A nanobody against a Paenibacillus SCP2 domain-containing protein

Target, the SCP2 domain-containing protein: MGIRDEVEQIVQKINGKPERIRSLQAVYQFNLGNGEFLQVKFHGGQAELFDGTPHKADCRIILSEETFRKLLNNQLNAIAAYMSGALKVEGKLSLAFKLADVLKACF

Starting nanobody and first template, numbered sequentially: EVQLVESGGGVVQPGGSLRLSCAASGFISDVDGMYWYRQAAGIERELIATILSWGTINYVDSVKGRFTISRDNSENTMYLQMNSLRAEDTGLYYCAREVDEERRPLYWGQGTLVTVSS

Structure prediction before any mutation:
Amino acid sequence: MGIRDEVEQIVQKINGKPERIRSLQAVYQFNLGNGEFLQVKFHGGQAELFDGTPHKADCRIILSEETFRKLLNNQLNAIAAYMSGALKVEGKLSLAFKLADVLKACF
Amino acid sequence: EVQLVESGGGVVQPGGSLRLSCAASGFISDVDGMYWYRQAAGIERELIATILSWGTINYVDSVKGRFTISRDNSENTMYLQMNSLRAEDTGLYYCAREVDEERRPLYWGQGTLVTVSS
Repeated sequence: MGIRDEVEQIVQKINGKPERIRSLQAVYQFNLGNGEFLQVKFHGGQAELFDGTPHKADCRIILSEETFRKLLNNQLNAIAAYMSGALKVEGKLSLAFKLADVLKACF
Repeated sequence: EVQLVESGGGVVQPGGSLRLSCAASGFISDVDGMYWYRQAAGIERELIATILSWGTINYVDSVKGRFTISRDNSENTMYLQMNSLRAEDTGLYYCAREVDEERRPLYWGQGTLVTVSS
């Protein structure tokens, strides 16, 4: 299963529990390190996946596909990943930790 | 302009407790997250605790269960309750917060020294 399909499945899980994202208004961009980008936009109590960089990102997260799978599956301590450099953040750091919290609530 | 002032550091015995404070002063814009970092001699600053405007709290594993971050929004003050202190907790403790600007680095206080020694 490709990483885009895995993200789509998680986005559907997030949308099934909208209370955690009801007030979240942000565009996340994931840079996977091989020229591949994905965005997840949170707006109006919903999350939506986009390919590439069609929107201006509020939080840009740089990580490998392997690290991203761990994040998506609640197998990554976000503070530890950030401190080690396995997960790099540009833009609002608080949004990165909020995303980890949102993903944690799906499990 | 936002200014951050840490206080509450000092010298304590192993097993002791300290409560650190971080007070924000000056003009304040919307800020989503506040953070505690620490820095031991010769080591890079380590993020140890986060508190977000939504109430989300995170700790690094080495302090989890011993340290408690909290926030008094009515006084623009963040706290770090440190219990069961160990020698390895010795260092400068900094508070930090986001400024509401894209690409703005964290805004830092000047630090408060915690020394845990017998």

All structures and effects on binding come from computation, and none is measured.

1. With Tyr35Ile and Trp54Ser, the model predicts impaired binding. In the template, the best design so far, binder Tyr35 rests against target Leu93 and Phe97 and hydrogen-bonds to the Ser94 backbone, while binder Trp54 lies against target Lys98. The design cannot be placed reliably, but removing both aromatic rings probably costs packing.

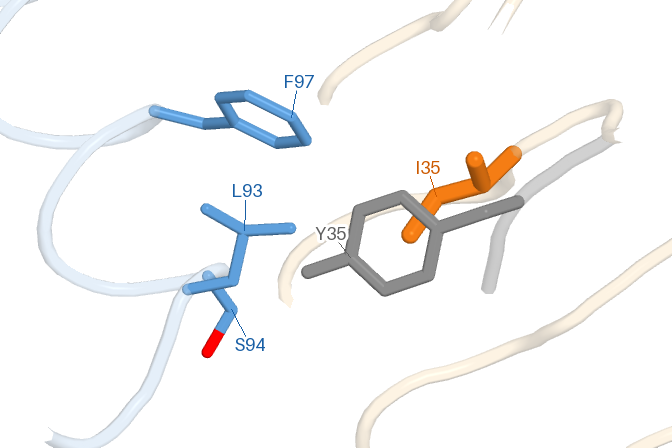
Tyr35Ile beside target Leu93, Ser94 and Phe97, with the old side chain gray, the new one orange and target residues blue. These views use one predicted model apiece and draw its polar contacts as dashes; the description keeps to bonds found in a majority of the models.

2. Predicted binding for the Tyr35Arg and Glu98Tyr design is far weaker than for the template. Binder Glu98, in CDR3, fits against target Lys92, Leu93 and Ser94, hydrogen-bonding to the last two through their backbone and to Ser94 through its side chain too. The new contacts are uncertain, though tyrosine is unlikely to mimic a carboxylate.

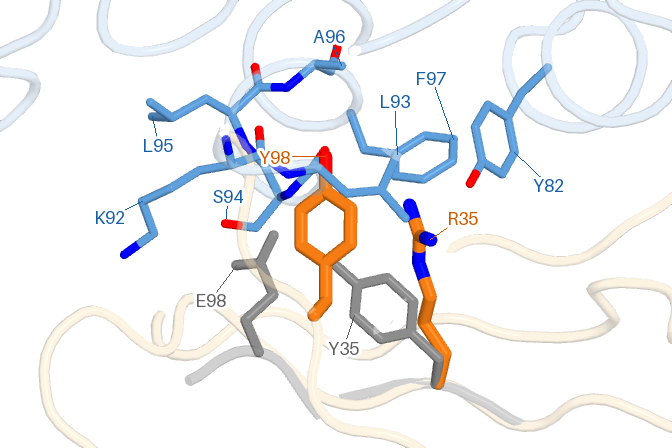
Glu98Tyr and Tyr35Arg, overlaid on the template's pose, near target Tyr82 and Lys92 through Phe97.

3. For this binder, Asn58Phe with Glu98Arg is expected to hinder binding greatly. Binder Asn58 originally touches target Ile79, and no dependable pose shows what phenylalanine does there. Arginine is the likelier problem, since it cannot accept hydrogen bonds as glutamate does and brings positive charge toward target Lys92.

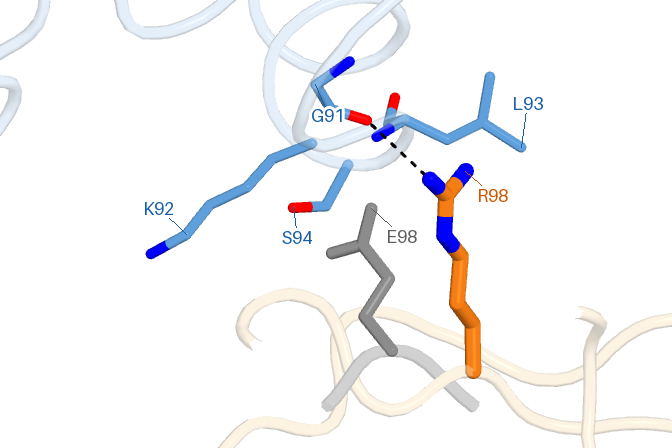
Glu98Arg with target Gly91 through Ser94.

4. Where Tyr35Gln, Tyr59Val and Glu98Asp are made, computed affinity drops. Binder Tyr59 only grazes target Asn77 and Ile79, so the lost ring at 35 or the shorter acid at 98 may matter more. The design's geometry is unresolved, and the effects cannot be separated.

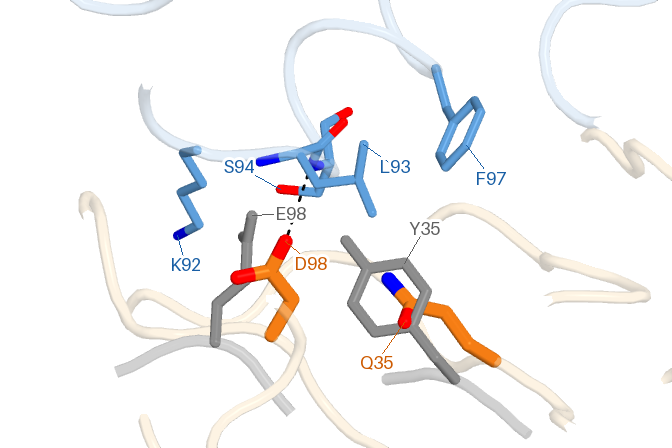
Glu98Asp and Tyr35Gln with target Lys92, Leu93, Ser94 and Phe97.

5. For Leu52Tyr with Glu98Ser, the model gives severely impaired binding. Binder Leu52 sits among Ser94, Phe97 and Lys98 on a target helix. Tyrosine may crowd that space, and serine may be too short for glutamate's hydrogen bonds, although no trustworthy structure confirms either idea.

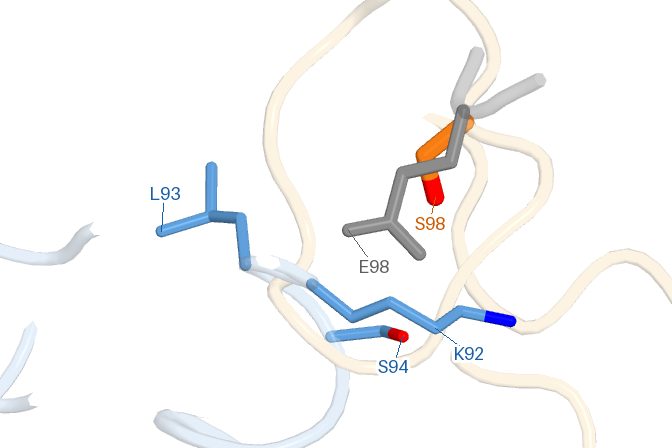
Glu98Ser, overlaid on the template's pose, by target Lys92, Leu93 and Ser94.

6. Modelled binding strength with Tyr35His and Leu52Asp is lower than for the template. Both original side chains lean on target Phe97, and their replacements have no clear placement. An acid beside that nonpolar ring plausibly pays a price for shedding water. The starting sequence remains the template.

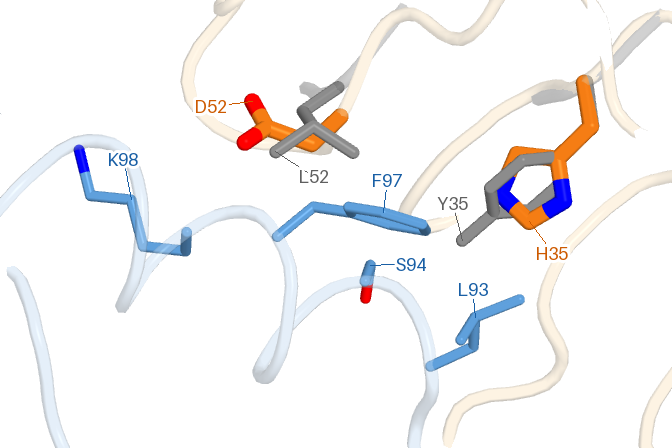
Leu52Asp and Tyr35His, overlaid on the template's pose, near target Leu93, Ser94, Phe97 and Lys98.

7. Together, Asp32Met, Glu98Asp and Arg103Asp are predicted to help binding. Binder Arg103 lies near the like charge of target Arg60, whereas Asp103 forms a salt bridge with target Lys56. Binder Asp98 keeps the hydrogen bonds with less packing, and position 32 gives up its salt bridge to target Lys92. The pose shifts: the backbones of binder Val99 and Glu101 now bond to that lysine, and binder Glu46 meets target Met83, while some packing elsewhere is lost. Better charge matching may explain the gain, but no edit is isolated. This design becomes the template.

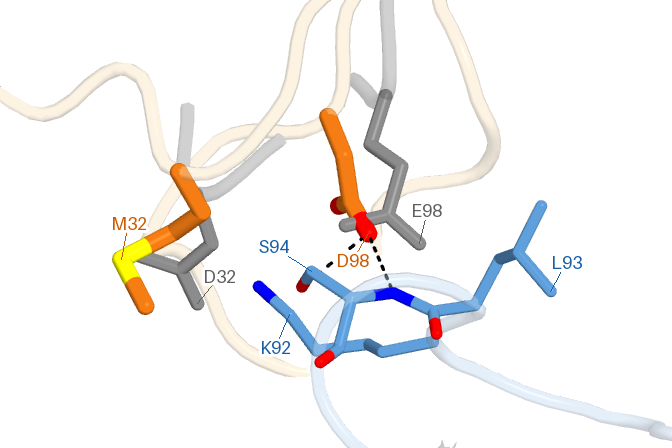
Glu98Asp and Asp32Met with target Lys92, Leu93 and Ser94.

8. With Tyr35Asp, Trp54Gly and Asp103Gln, expected affinity falls steeply. In the template, binder Tyr35 covers target Leu93 and Phe97, and binder Trp54 contacts target Lys98 and hydrogen-bonds to Asp101. No convincing complex emerges, perhaps because both rings disappear along with the charge that pairs with target Lys56.

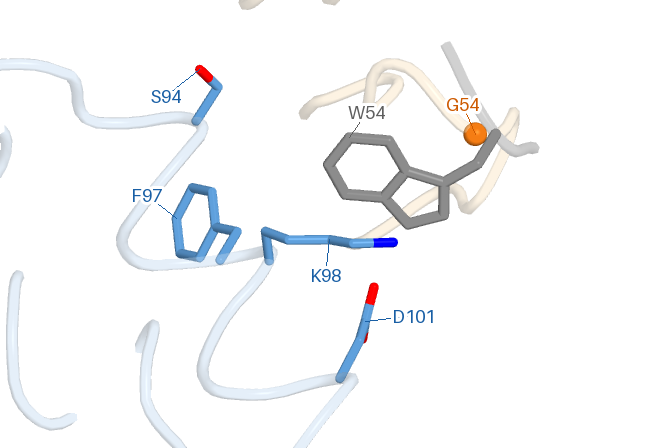
Trp54Gly, overlaid on the template's pose, near target Ser94, Phe97, Lys98 and Asp101.

9. The prediction for Met32Thr with Thr56Ala is heavily impaired binding. Binder Met32 merely brushes target Ser94, as binder Thr56 does target Asp101, and the new arrangement is uncertain. Such light contacts do not explain so large a loss.

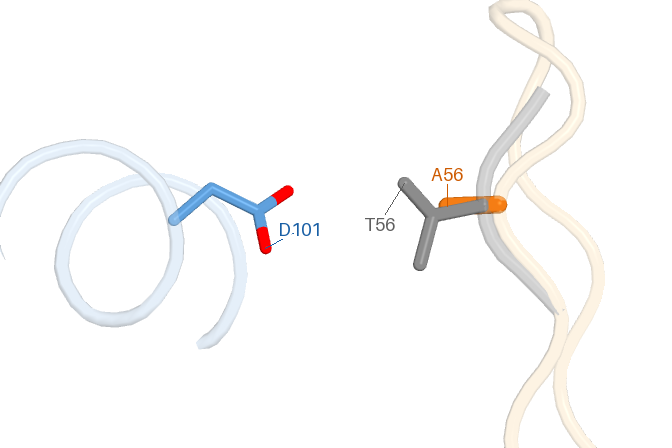
Thr56Ala, overlaid on the template's pose, beside target Asp101.

10. Computed binding for the Leu52Met, Asp98Ser and Asp100Ala design is far below the template's. Binder Leu52 presses on target Phe97, and binder Asp100 hardly reaches target Lys92. Without a reliable pose, the best guess is that the binder misses the carboxylate at 98 that holds target Leu93 and Ser94.

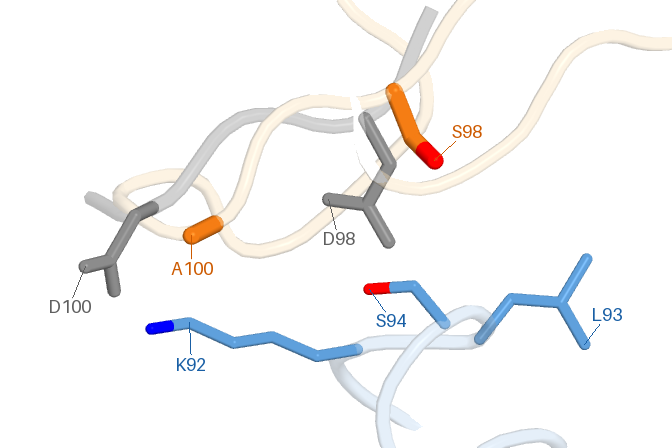
Asp98Ser and Asp100Ala with target Lys92, Leu93 and Ser94.

11. For this binder, Glu101Tyr with Asp103Tyr strongly hinders predicted binding. Binder Glu101 bonds to target Lys92 through its backbone, which tyrosine could also do, but binder Asp103 needs its charge to pair with target Lys56. The new contacts are unknown; lost negative charge or added bulk could be responsible.

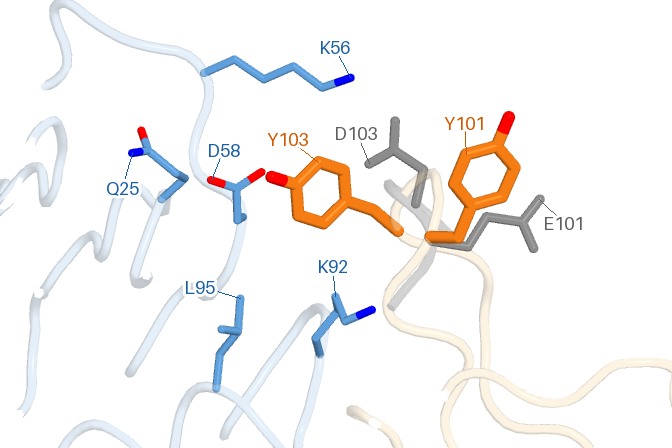
Asp103Tyr and Glu101Tyr, overlaid on the template's pose, near target Gln25, Lys56, Asp58, Lys92 and Leu95.

12. Where Met32Leu and Leu52Met are made, modelled affinity climbs. Binder position 32 still only skims target Ser94, while Met52 keeps target Phe97 and adds Ser94, perhaps through its longer, flexible chain. Binder Trp54 also gains target Ser94 and binder Leu47 regains target Ile79, though binder Tyr35 leaves target Phe97. Methionine is thus tolerated at 52, which points to the other edits in design 10. Both edits enter the template.

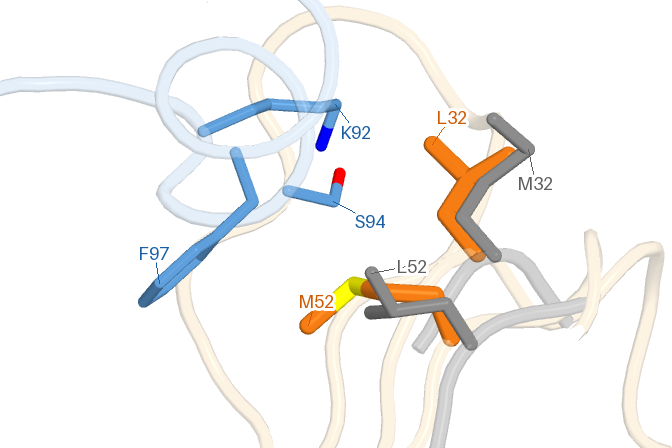
Leu52Met and Met32Leu with target Lys92, Ser94 and Phe97.

13. For Asp98Glu with Leu106Trp, the model predicts much improved binding. The longer acid retains its hydrogen bonds and again lies against target Lys92 and Leu93. Binder Leu106 has no steady partner, but tryptophan reaches target Leu93, plausibly burying more nonpolar surface. Binder Asp100 forms a salt bridge with target Lys92 as backbone bonds from CDR3 to that lysine vanish. Neither edit can claim the gain alone, and both join the template.

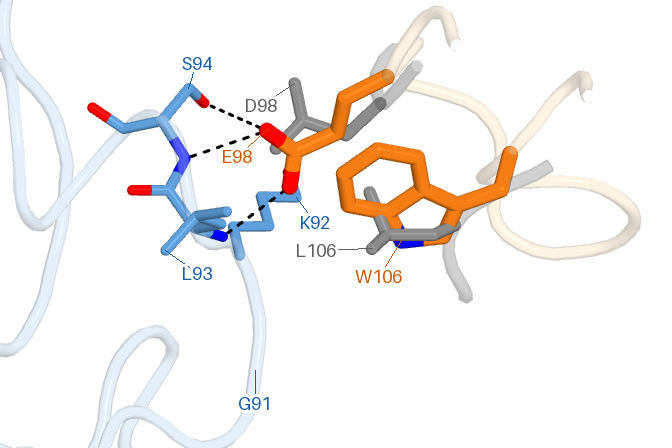
Asp98Glu and Leu106Trp with target Gly91 through Ser94.

14. Predicted binding with Met52Leu and Asn58Gly is about level with the template. Leucine adds contact with target Lys98, while glycine gives up packing against target Ile79 and Phe97. Binder Gly33 and Tyr35 gain hydrogen bonds to target Ser94, but binder Trp54 loses its bond to target Asp101. These changes seem to cancel, and the template stands.

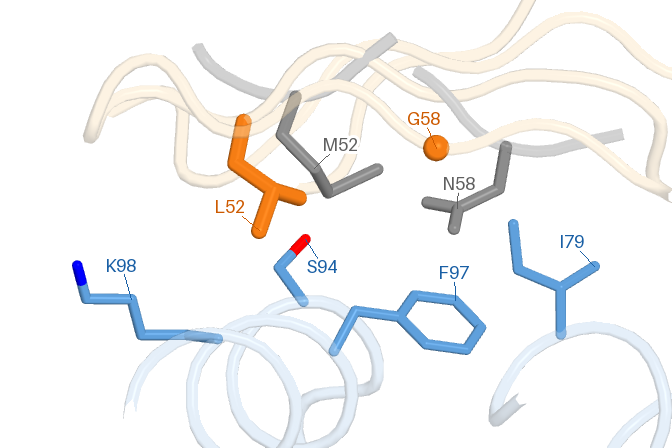
Met52Leu and Asn58Gly with target Ile79, Ser94, Phe97 and Lys98.

15. Tyr59Phe with Glu98Tyr is computed to hinder binding severely. Binder Tyr59 scarcely meets target Ile79 and loses only a hydroxyl. Although the design has no settled pose, suspicion falls on removing the acid that grips target Leu93 and Ser94, as in design 2.

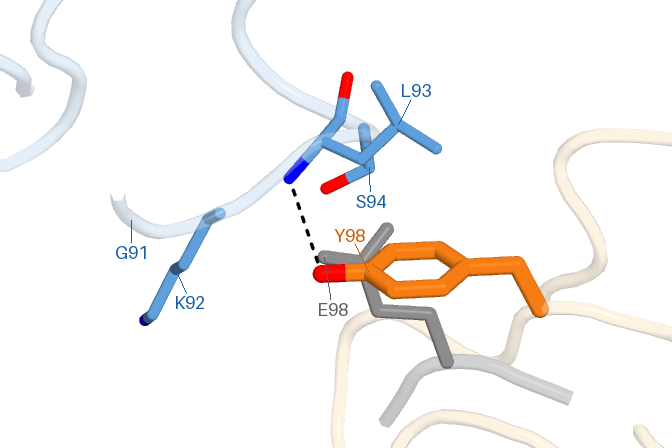
Glu98Tyr with target Gly91 through Ser94.

16. Where Met52Leu and Asp100Glu are made, expected affinity declines. Leucine still contacts target Ser94 and Phe97, but binder Glu100 loses the salt bridge to target Lys92, suggesting that the acid's length matters. Binder Trp54 and Asn58 also lose their packing against target Phe97. Neither edit is kept.

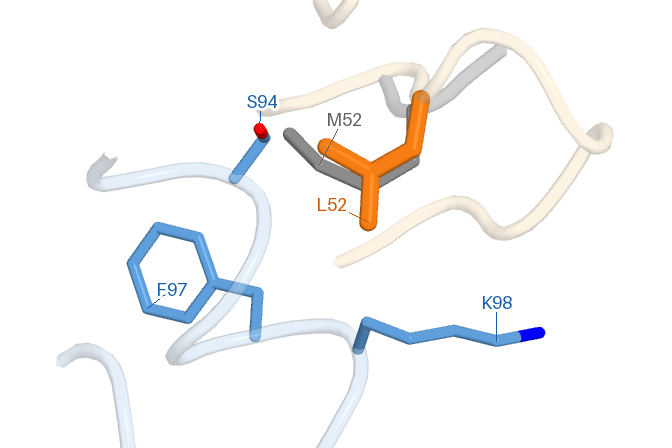
Met52Leu with target Ser94, Phe97 and Lys98.

Design 13 ranks best in the series, with a confidently modelled interface and predicted binding far above the start's. Its net edits are Asp32Leu, Leu52Met, Arg103Asp and Leu106Trp.

Its sequence: EVQLVESGGGVVQPGGSLRLSCAASGFISDVLGMYWYRQAAGIERELIATIMSWGTINYVDSVKGRFTISRDNSENTMYLQMNSLRAEDTGLYYCAREVDEEDRPWYWGQGTLVTVSS

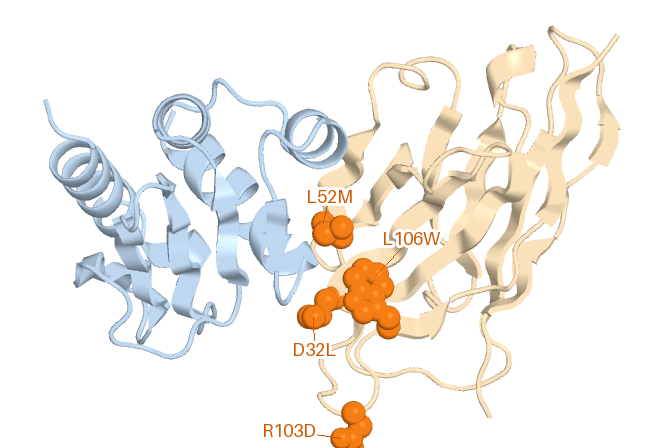
The whole final complex, target pale blue and binder pale orange, with side chains that differ from the start as orange spheres.

The predictions favor a carboxylate at binder position 98, facing the backbone of target Leu93 and Ser94. The best design uses glutamate, though aspartate can make the same bonds. Around it, they favor aromatic Tyr35 and Trp106 against target Leu93, and the short acid Asp100 beside target Lys92. Target Phe97 appears to want close packing, supplied by binder Leu47, Thr50, Trp54, Asn58 and a nonpolar residue at 52, while binder Trp54 and Thr56 offer hydrogen bonds to target Asp101. Leucine at binder position 32 and aspartate at 103 accompany gains, though neither is a main contact in the final complex.

Because edits always come in groups, each preference is an inference. On that footing, the predictions advise against removing the acid at binder position 98, replacing Tyr35, shrinking Trp54, or stripping negative charge from CDR3 near the target's lysines.